Engineer: A tryptophan near the target's N terminus sits beside a sheet rich in glutamates. The protein is a Bacillaceae transposase IS200-like domain-containing protein, and the binder is a nanobody, numbered sequentially.

Target: MSWRDDYKNQNYRSRRVLQIVNDHGDEMEIETISIKDHWHVIITICQEKHPFSEYLAEGIDHKSEKAAARKALKKLYQKAYPNQ

Starting nanobody: QVQLQESGGGLVQAGGSLRLSCAASGSTSGIYRSGWYRQAPGKEREFVAAIRTDGDTGYADSVKGRFTISRDNAKNTVYLQMNSLKPEDTAVYYCAVRLRRNRGRLYWGQGTQVTVSS

Co-folded model of the target and the binder:
């Protein structure tokens, strides 16, 4: 079941968006979706430079929002900050 | 509030070209960045390209030099010109916009399928 199917069928209990500035000074958009049997977190980094860069990653966990977020963030940082 | 309609997807041979369109309607005045994302089977969504209202653009490394994003302000439409297409470009392509009023939250279109055969 894809994320589009969950949105289309409204199969989620809640959907929240948070925007913060991370430890590299880059803006992050964190979307958290609570679905019947799991958490789905999608995180985007937008680096405001010229030319600008954007990165996106996702995480899923059946027990915990925090675990889903950690999975997404780990993959995202590997894409955005590969030498760190 | 904002509705996005993608078009232009289809089947094309490797080396070919396609042009995607994303028409925005509804409450469009707060859009400050419009872009394209894609999701291949079994993979996560990824950023492809975006354009700001000031005309600045950004591209994923995998598409630089092959894809060009542009905007027609009179039509509230964003285009993605895809040249030198490869089988690994096969994906559902989503238009998305960021609205300043909602802290840059992404609003997603329904997607259009692009299939590149070898």
């Amino acid at each position: 079941m894809s994320w589009r199917d969950d949105y289309k069928n409204q199969n989620y209990r809640s959907r929240r968006v948070l925007q913060i500035v991370n430890d590299h000074g880059d803006e992050m958009e964190i979307e958290t979706i609570s679905i019947k049997d799991h958490w789905h977190v999608i995180i985007t980094i937008c680096q405001e430079k010229h030319p600008f860069s954007e990165y996106l990653a996702e995480g899923i966990d059946h027990k915990s929002e925090k675990a889903a977020a950690r999975k997404a963030l780990k993959k995202l940082y590997q894409k955005a900050y590969p030498n760190q | 509030q904002v509705q996005l309609q993608e078009s232009g997807g289809g089947l094309v041979q490797a080396g070919g070209s396609l042009r995607l369109s994303c028409a925005a309607s509804g409450s469009t005045s707060g859009i400050y960045r419009s872009g394209w994302y894609r999701q291949a089977p079994g993979k996560e969504r990824e950023f492809v390209a975006a354009i700001r209202t000031d005309g600045d653009t950004g591209y994923a490394d995998s598409v630089k030099g092959r894809f060009t994003i542009s905007r027609d302000n009179a039509k509230n439409t964003v285009y993605l010109q895809m040249n030198s297409l490869k089988p690994e470009d096969t994906a559902v392509y989503y238009c998305a916009v960021r609205l300043r009023r909602n802290r840059g939250r992404l609003y997603w279109g329904q997607g259009t399928q692009v299939t590149v055969s070898s």

Analyst: Every structure and binding effect here is computed, not measured. Each variant is compared with the incumbent, the best design so far.

Engineer: Binder Arg33, in CDR1, forms salt bridges with target Glu48 and Glu54 and rests against Cys46 and Phe52. What does R33L do to engagement?

Analyst: It probably weakens it greatly. No reliable pose emerges, presumably because leucine cannot pair with the glutamates.

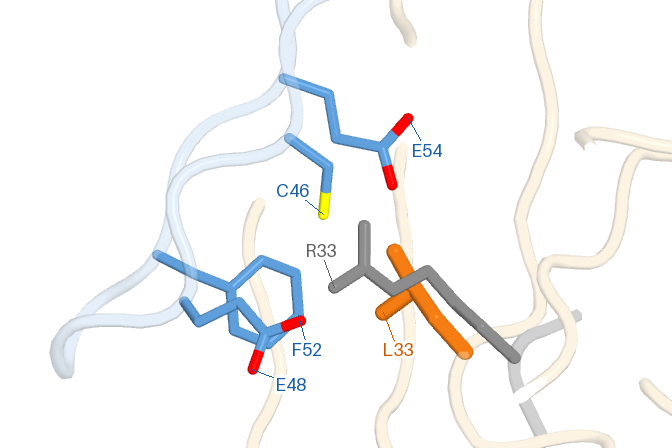
R33L near target Cys46, Glu48, Phe52 and Glu54, with the old side chain gray, the new orange and the target blue. These views use one predicted model apiece and draw its polar contacts as dashes; a bond that most other predictions lack is treated as absent in the text.

Engineer: Binder Arg98, in CDR3, pairs with target Glu29 and Glu54. Is R98I stickier?

Analyst: No, likely far less sticky. The complex becomes uncertain, suggesting that this acidic patch also needs a positive partner.

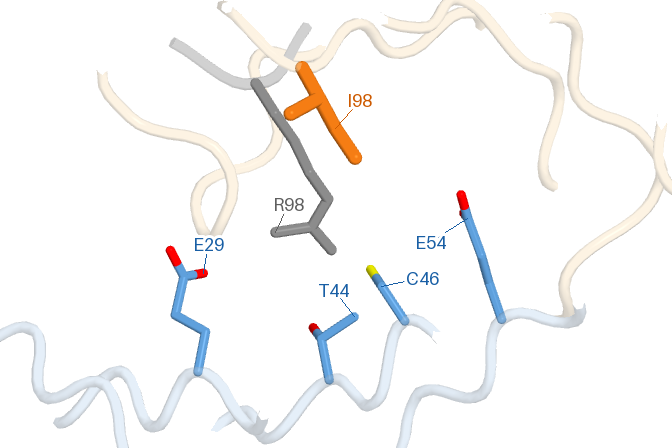
R98I near target Glu29, Thr44, Cys46 and Glu54.

Engineer: G58T/R98L changes that arginine and CDR2's Gly58, which grazes target Phe52. Before I order it, does it hurt?

Analyst: Yes, predicted binding suffers badly, with no dependable pose. Lost charge is plausible, but either mutation could be responsible.

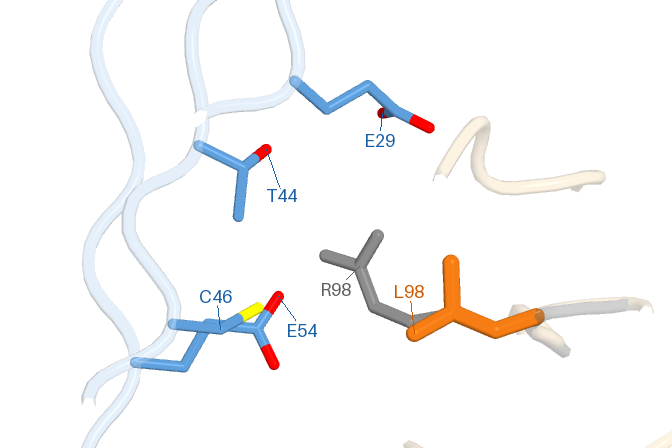
R98L laid onto the earlier pose, near target Glu29 and Glu54.

Engineer: In CDR2, Arg52 pairs with target Glu48 and leans on Phe52, while Thr57 brushes Pro51 and Phe52. What do you expect from R52H/T57V?

Analyst: Probably stronger engagement, making this the incumbent. His52 only grazes target Glu48, and Val57 stays peripheral. Binder Arg33 gains hydrogen bonds to the target backbone at Gln47 and Phe52, perhaps outweighing contacts lost elsewhere. Neither mutation can take sole credit.

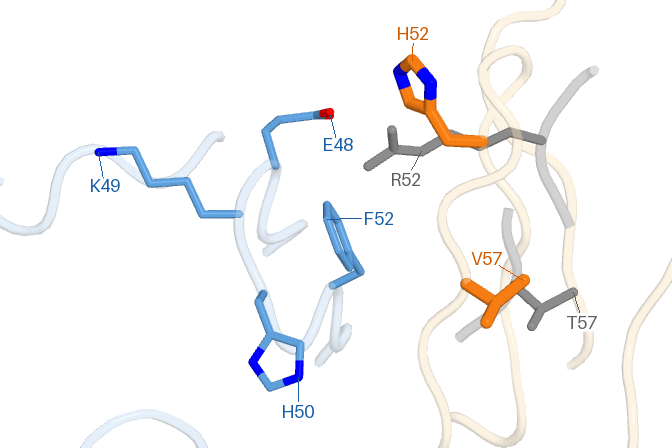
R52H/T57V near target Glu48, His50 and Phe52.

Engineer: Binder Arg33 now has those backbone bonds, a salt bridge to target Glu54 and packing against Cys46. Would R33Y stick better?

Analyst: No, likely much worse, and no convincing pose appears. Tyrosine's bulk and hydroxyl apparently cannot replace the charged guanidinium group.

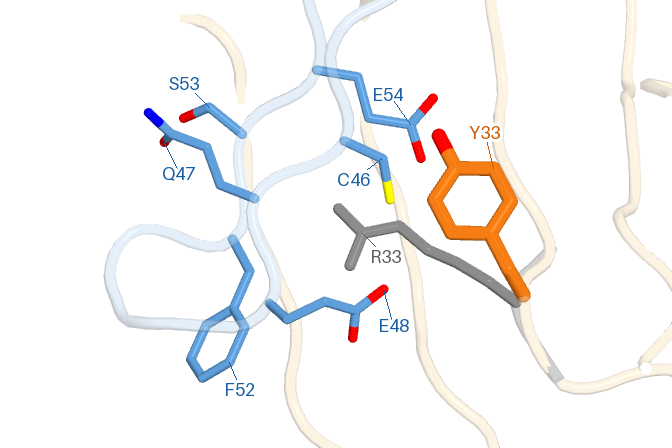
R33Y laid onto the earlier pose, near target Gln47, Phe52 and Glu54.

Engineer: The backbone of CDR3's Leu106 hydrogen-bonds to target Glu29. Does L106V cost anything?

Analyst: Yes, predicted binding drops. The backbone bond moves to target Arg15, while binder Arg98 gains contacts with target Glu29 and Thr44. Branched valine may shift the loop, though the contacts don't clearly explain the loss.

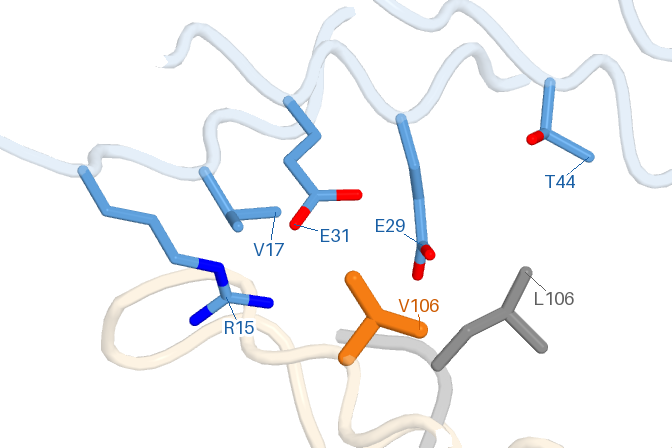
L106V near target Arg15, Glu29 and Thr44.

Engineer: Predict R33G/G104F. It removes Arg33's network and changes CDR3's Gly104, whose backbone bonds to target Gln19.

Analyst: Probably far weaker engagement, without a trustworthy pose. Losing arginine could suffice, so the phenylalanine's effect is unknown.

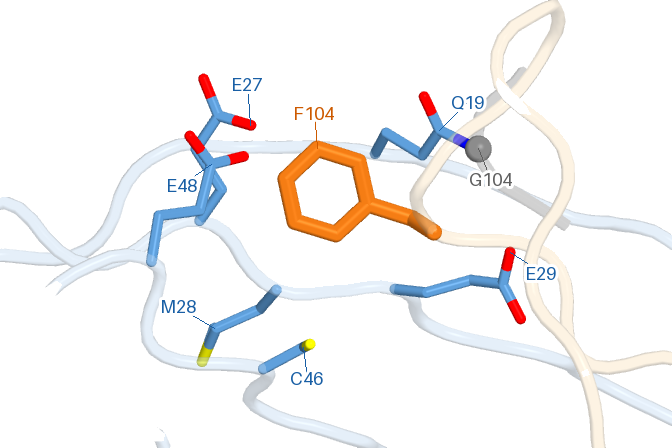
G104F near target Gln19, Glu27 and Glu29.

Engineer: Is R33K/L106R stickier? These binder positions hold target Glu54 and Glu29, respectively.

Analyst: No, likely far less sticky, with no credible placement. Lysine keeps the charge but may not reproduce arginine's spread of hydrogen bonds. L106R could also be responsible.

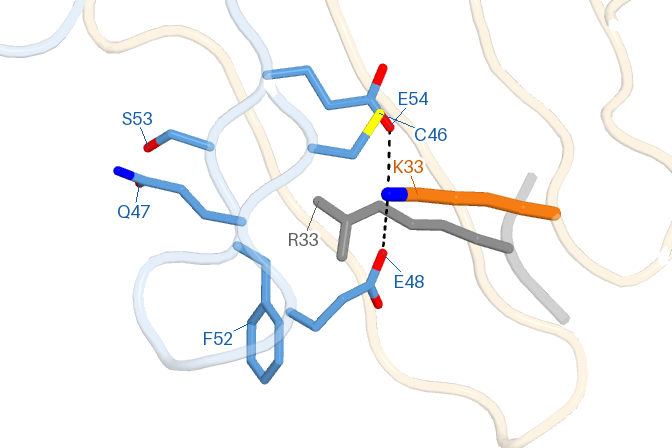
R33K near target Gln47, Glu48, Phe52 and Glu54.

Engineer: CDR2's Tyr59 just brushes target Ser53. If I order Y59R, does binding suffer?

Analyst: No, it is predicted to help, and becomes the incumbent. Arg59 makes no lasting target contact. Binder Glu44 gains a backbone bond at target Glu58, and binder Arg33 loses its bond to Gln47. Added positive charge may suit the acidic surface, but direct contacts don't explain the gain.

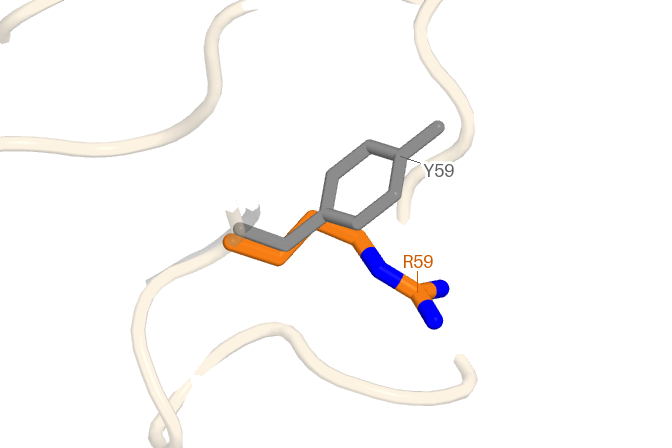
Y59R, with no target residue close enough to draw.

Engineer: Binder Gly104 now skims target Gln19 and Glu29, while Leu106 bonds to Glu29 and packs against Thr44. What follows from G104A/L106P?

Analyst: Probably weaker engagement. Ala104 rests on target Glu29, but Pro106 only grazes Tyr7. Proline lacks a backbone NH, which could explain the missing bond, though the mutations aren't separated.

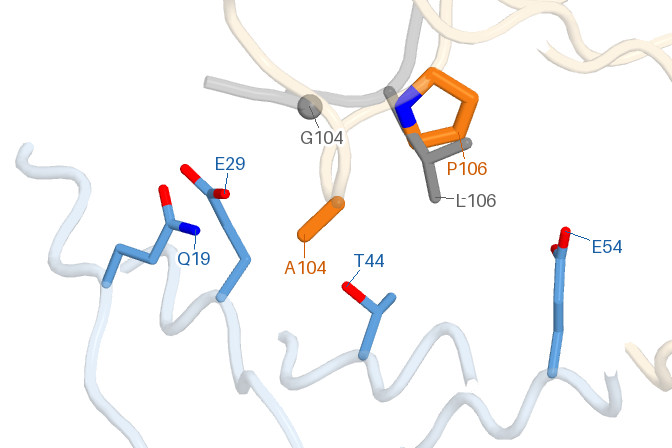
G104A/L106P near target Gln19, Glu29 and Thr44.

Engineer: Binder Val57 skims target Pro51 and Phe52, and binder Arg98 contacts Cys46 and pairs with Glu54. Does V57W/R98L add stickiness?

Analyst: No, it likely loses a great deal, and the pose is unresolved. That fits a need for Arg98's charge, although tryptophan may contribute.

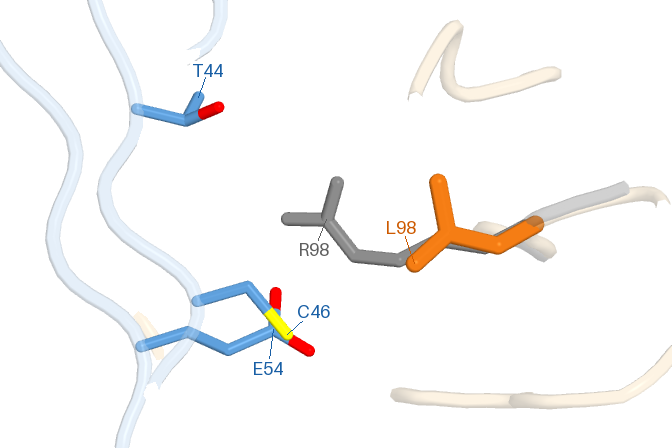
R98L laid onto the earlier pose, near target Thr44, Cys46 and Glu54.

Engineer: Binder His52 lightly touches target Glu48, as Gly104 does Gln19 and Glu29. Would ordering H52R/G104A set binding back?

Analyst: No, predicted binding improves greatly, giving a new incumbent. Restored Arg52 grips target Glu48 by salt bridge and backbone hydrogen bond, and lies against Phe52. Binder Ala104 packs on target Gln19, and binder Tyr32 joins in at Glu48, though Arg33 sheds some contacts. Both mutations may contribute.

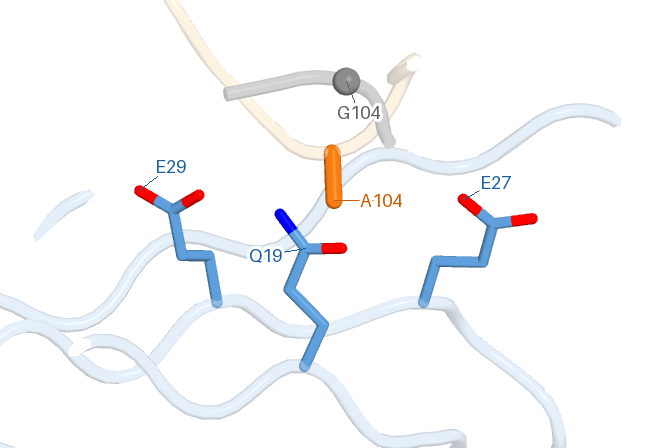
G104A near target Gln19, Glu27 and Glu29.

Engineer: With binder Val57 grazing target Phe52 and Ala104 against Gln19, how does V57I/A104K affect engagement?

Analyst: Probably little change, so the incumbent stays. Ile57 remains peripheral. Lys104 pairs with target Glu29 and Glu31 and packs on Tyr7 and Val17, but binder Asn102 loses its bond to Gln19 and Tyr32 its packing on Glu48. The gains and losses may cancel.

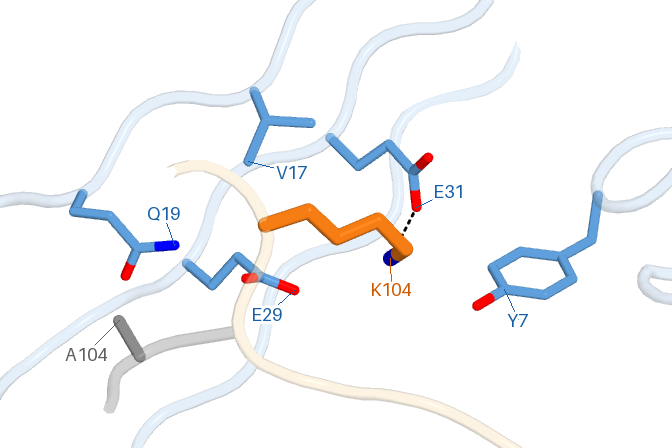
A104K near target Tyr7, Glu29 and Glu31, with the old binder laid onto the new pose.

Engineer: CDR3's Arg105 bonds to target Tyr7 and pairs with Glu29 and Glu31, despite nearby Arg15. Binder Gly58 skims target Phe52. Is G58S/R105E stickier?

Analyst: No, likely far less sticky, with no settled pose. Glutamate would face two like charges, but the serine may also matter.

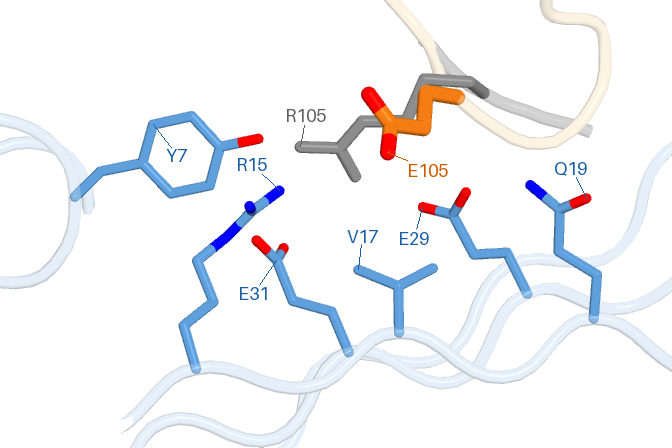
R105E laid onto the earlier pose, near target Arg15, Glu29 and Glu31.

Engineer: Does G58T alone hurt, at that light contact with target Phe52?

Analyst: Yes, predicted binding suffers severely, and no firm pose remains. This position may lack room for a side chain or need glycine's flexibility. That also makes the earlier Gly58 pairs poor evidence about their other mutations.

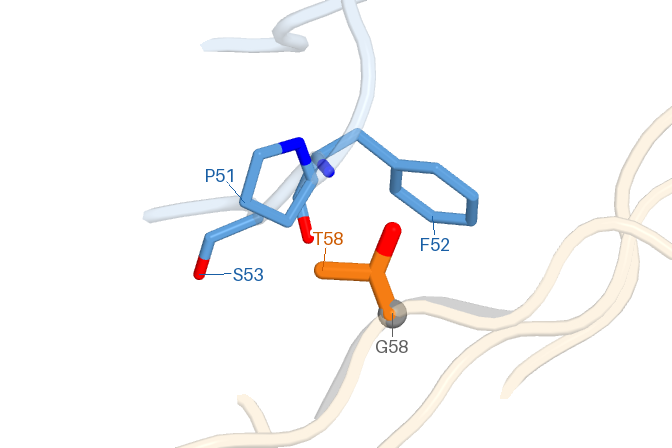
G58T laid onto the earlier pose, near target Pro51, Phe52 and Ser53.

Engineer: What about G58D/A104I, where the binder meets target Phe52 and Gln19?

Analyst: Probably much weaker engagement, again without a reliable pose. Replacing Gly58 could account for it, leaving isoleucine's role open.

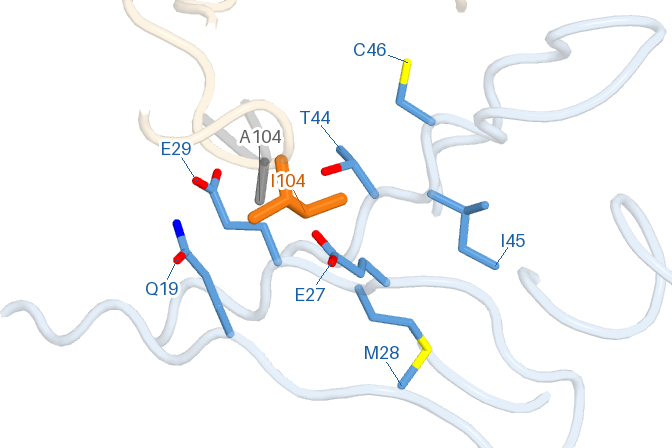
A104I near target Gln19, Glu27 and Glu29.

Engineer: Which design comes out best?

Analyst: The one carrying T57V/Y59R/G104A, with Arg52 restored. Its modelled interface is confident, and it is predicted to bind far better than the start.

Final nanobody: QVQLQESGGGLVQAGGSLRLSCAASGSTSGIYRSGWYRQAPGKEREFVAAIRTDGDVGRADSVKGRFTISRDNAKNTVYLQMNSLKPEDTAVYYCAVRLRRNRARLYWGQGTQVTVSS

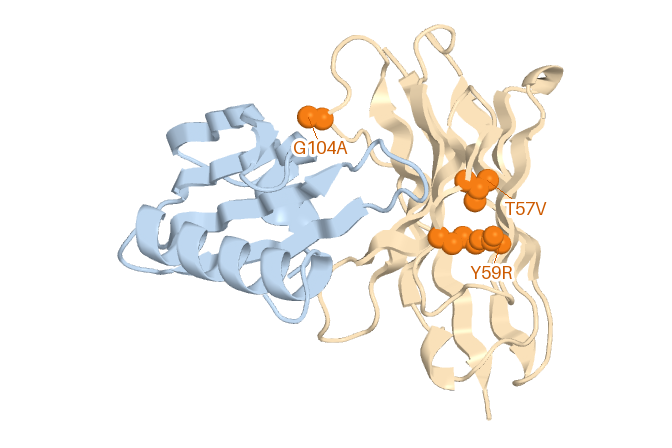
The final complex, with the target pale blue, the binder pale orange and changed side chains as orange spheres.

Engineer: So what does this target want?

Analyst: The predictions favor arginines facing its glutamates: binder Arg33 at Glu48 and Glu54, Arg98 at Glu54, Arg52 at Glu48, and Arg105 at Glu29 and Glu31. Single mutations support only the first two, and histidine at 52 is tolerated.

The framework's Arg45, Tyr94 and Trp108 pack around target Trp3, Tyr37 bonds to target Glu54, and Glu44 pairs with target Lys75 and Lys79, though none of these was varied.

On the binder, the predictions also favor keeping Gly58, Leu106 and Arg59, with valine or isoleucine at 57 and alanine or lysine at 104. They argue against trading Arg33 or Arg98 for hydrophobic residues, adding a side chain at 58, or assuming that extra salt bridges always help.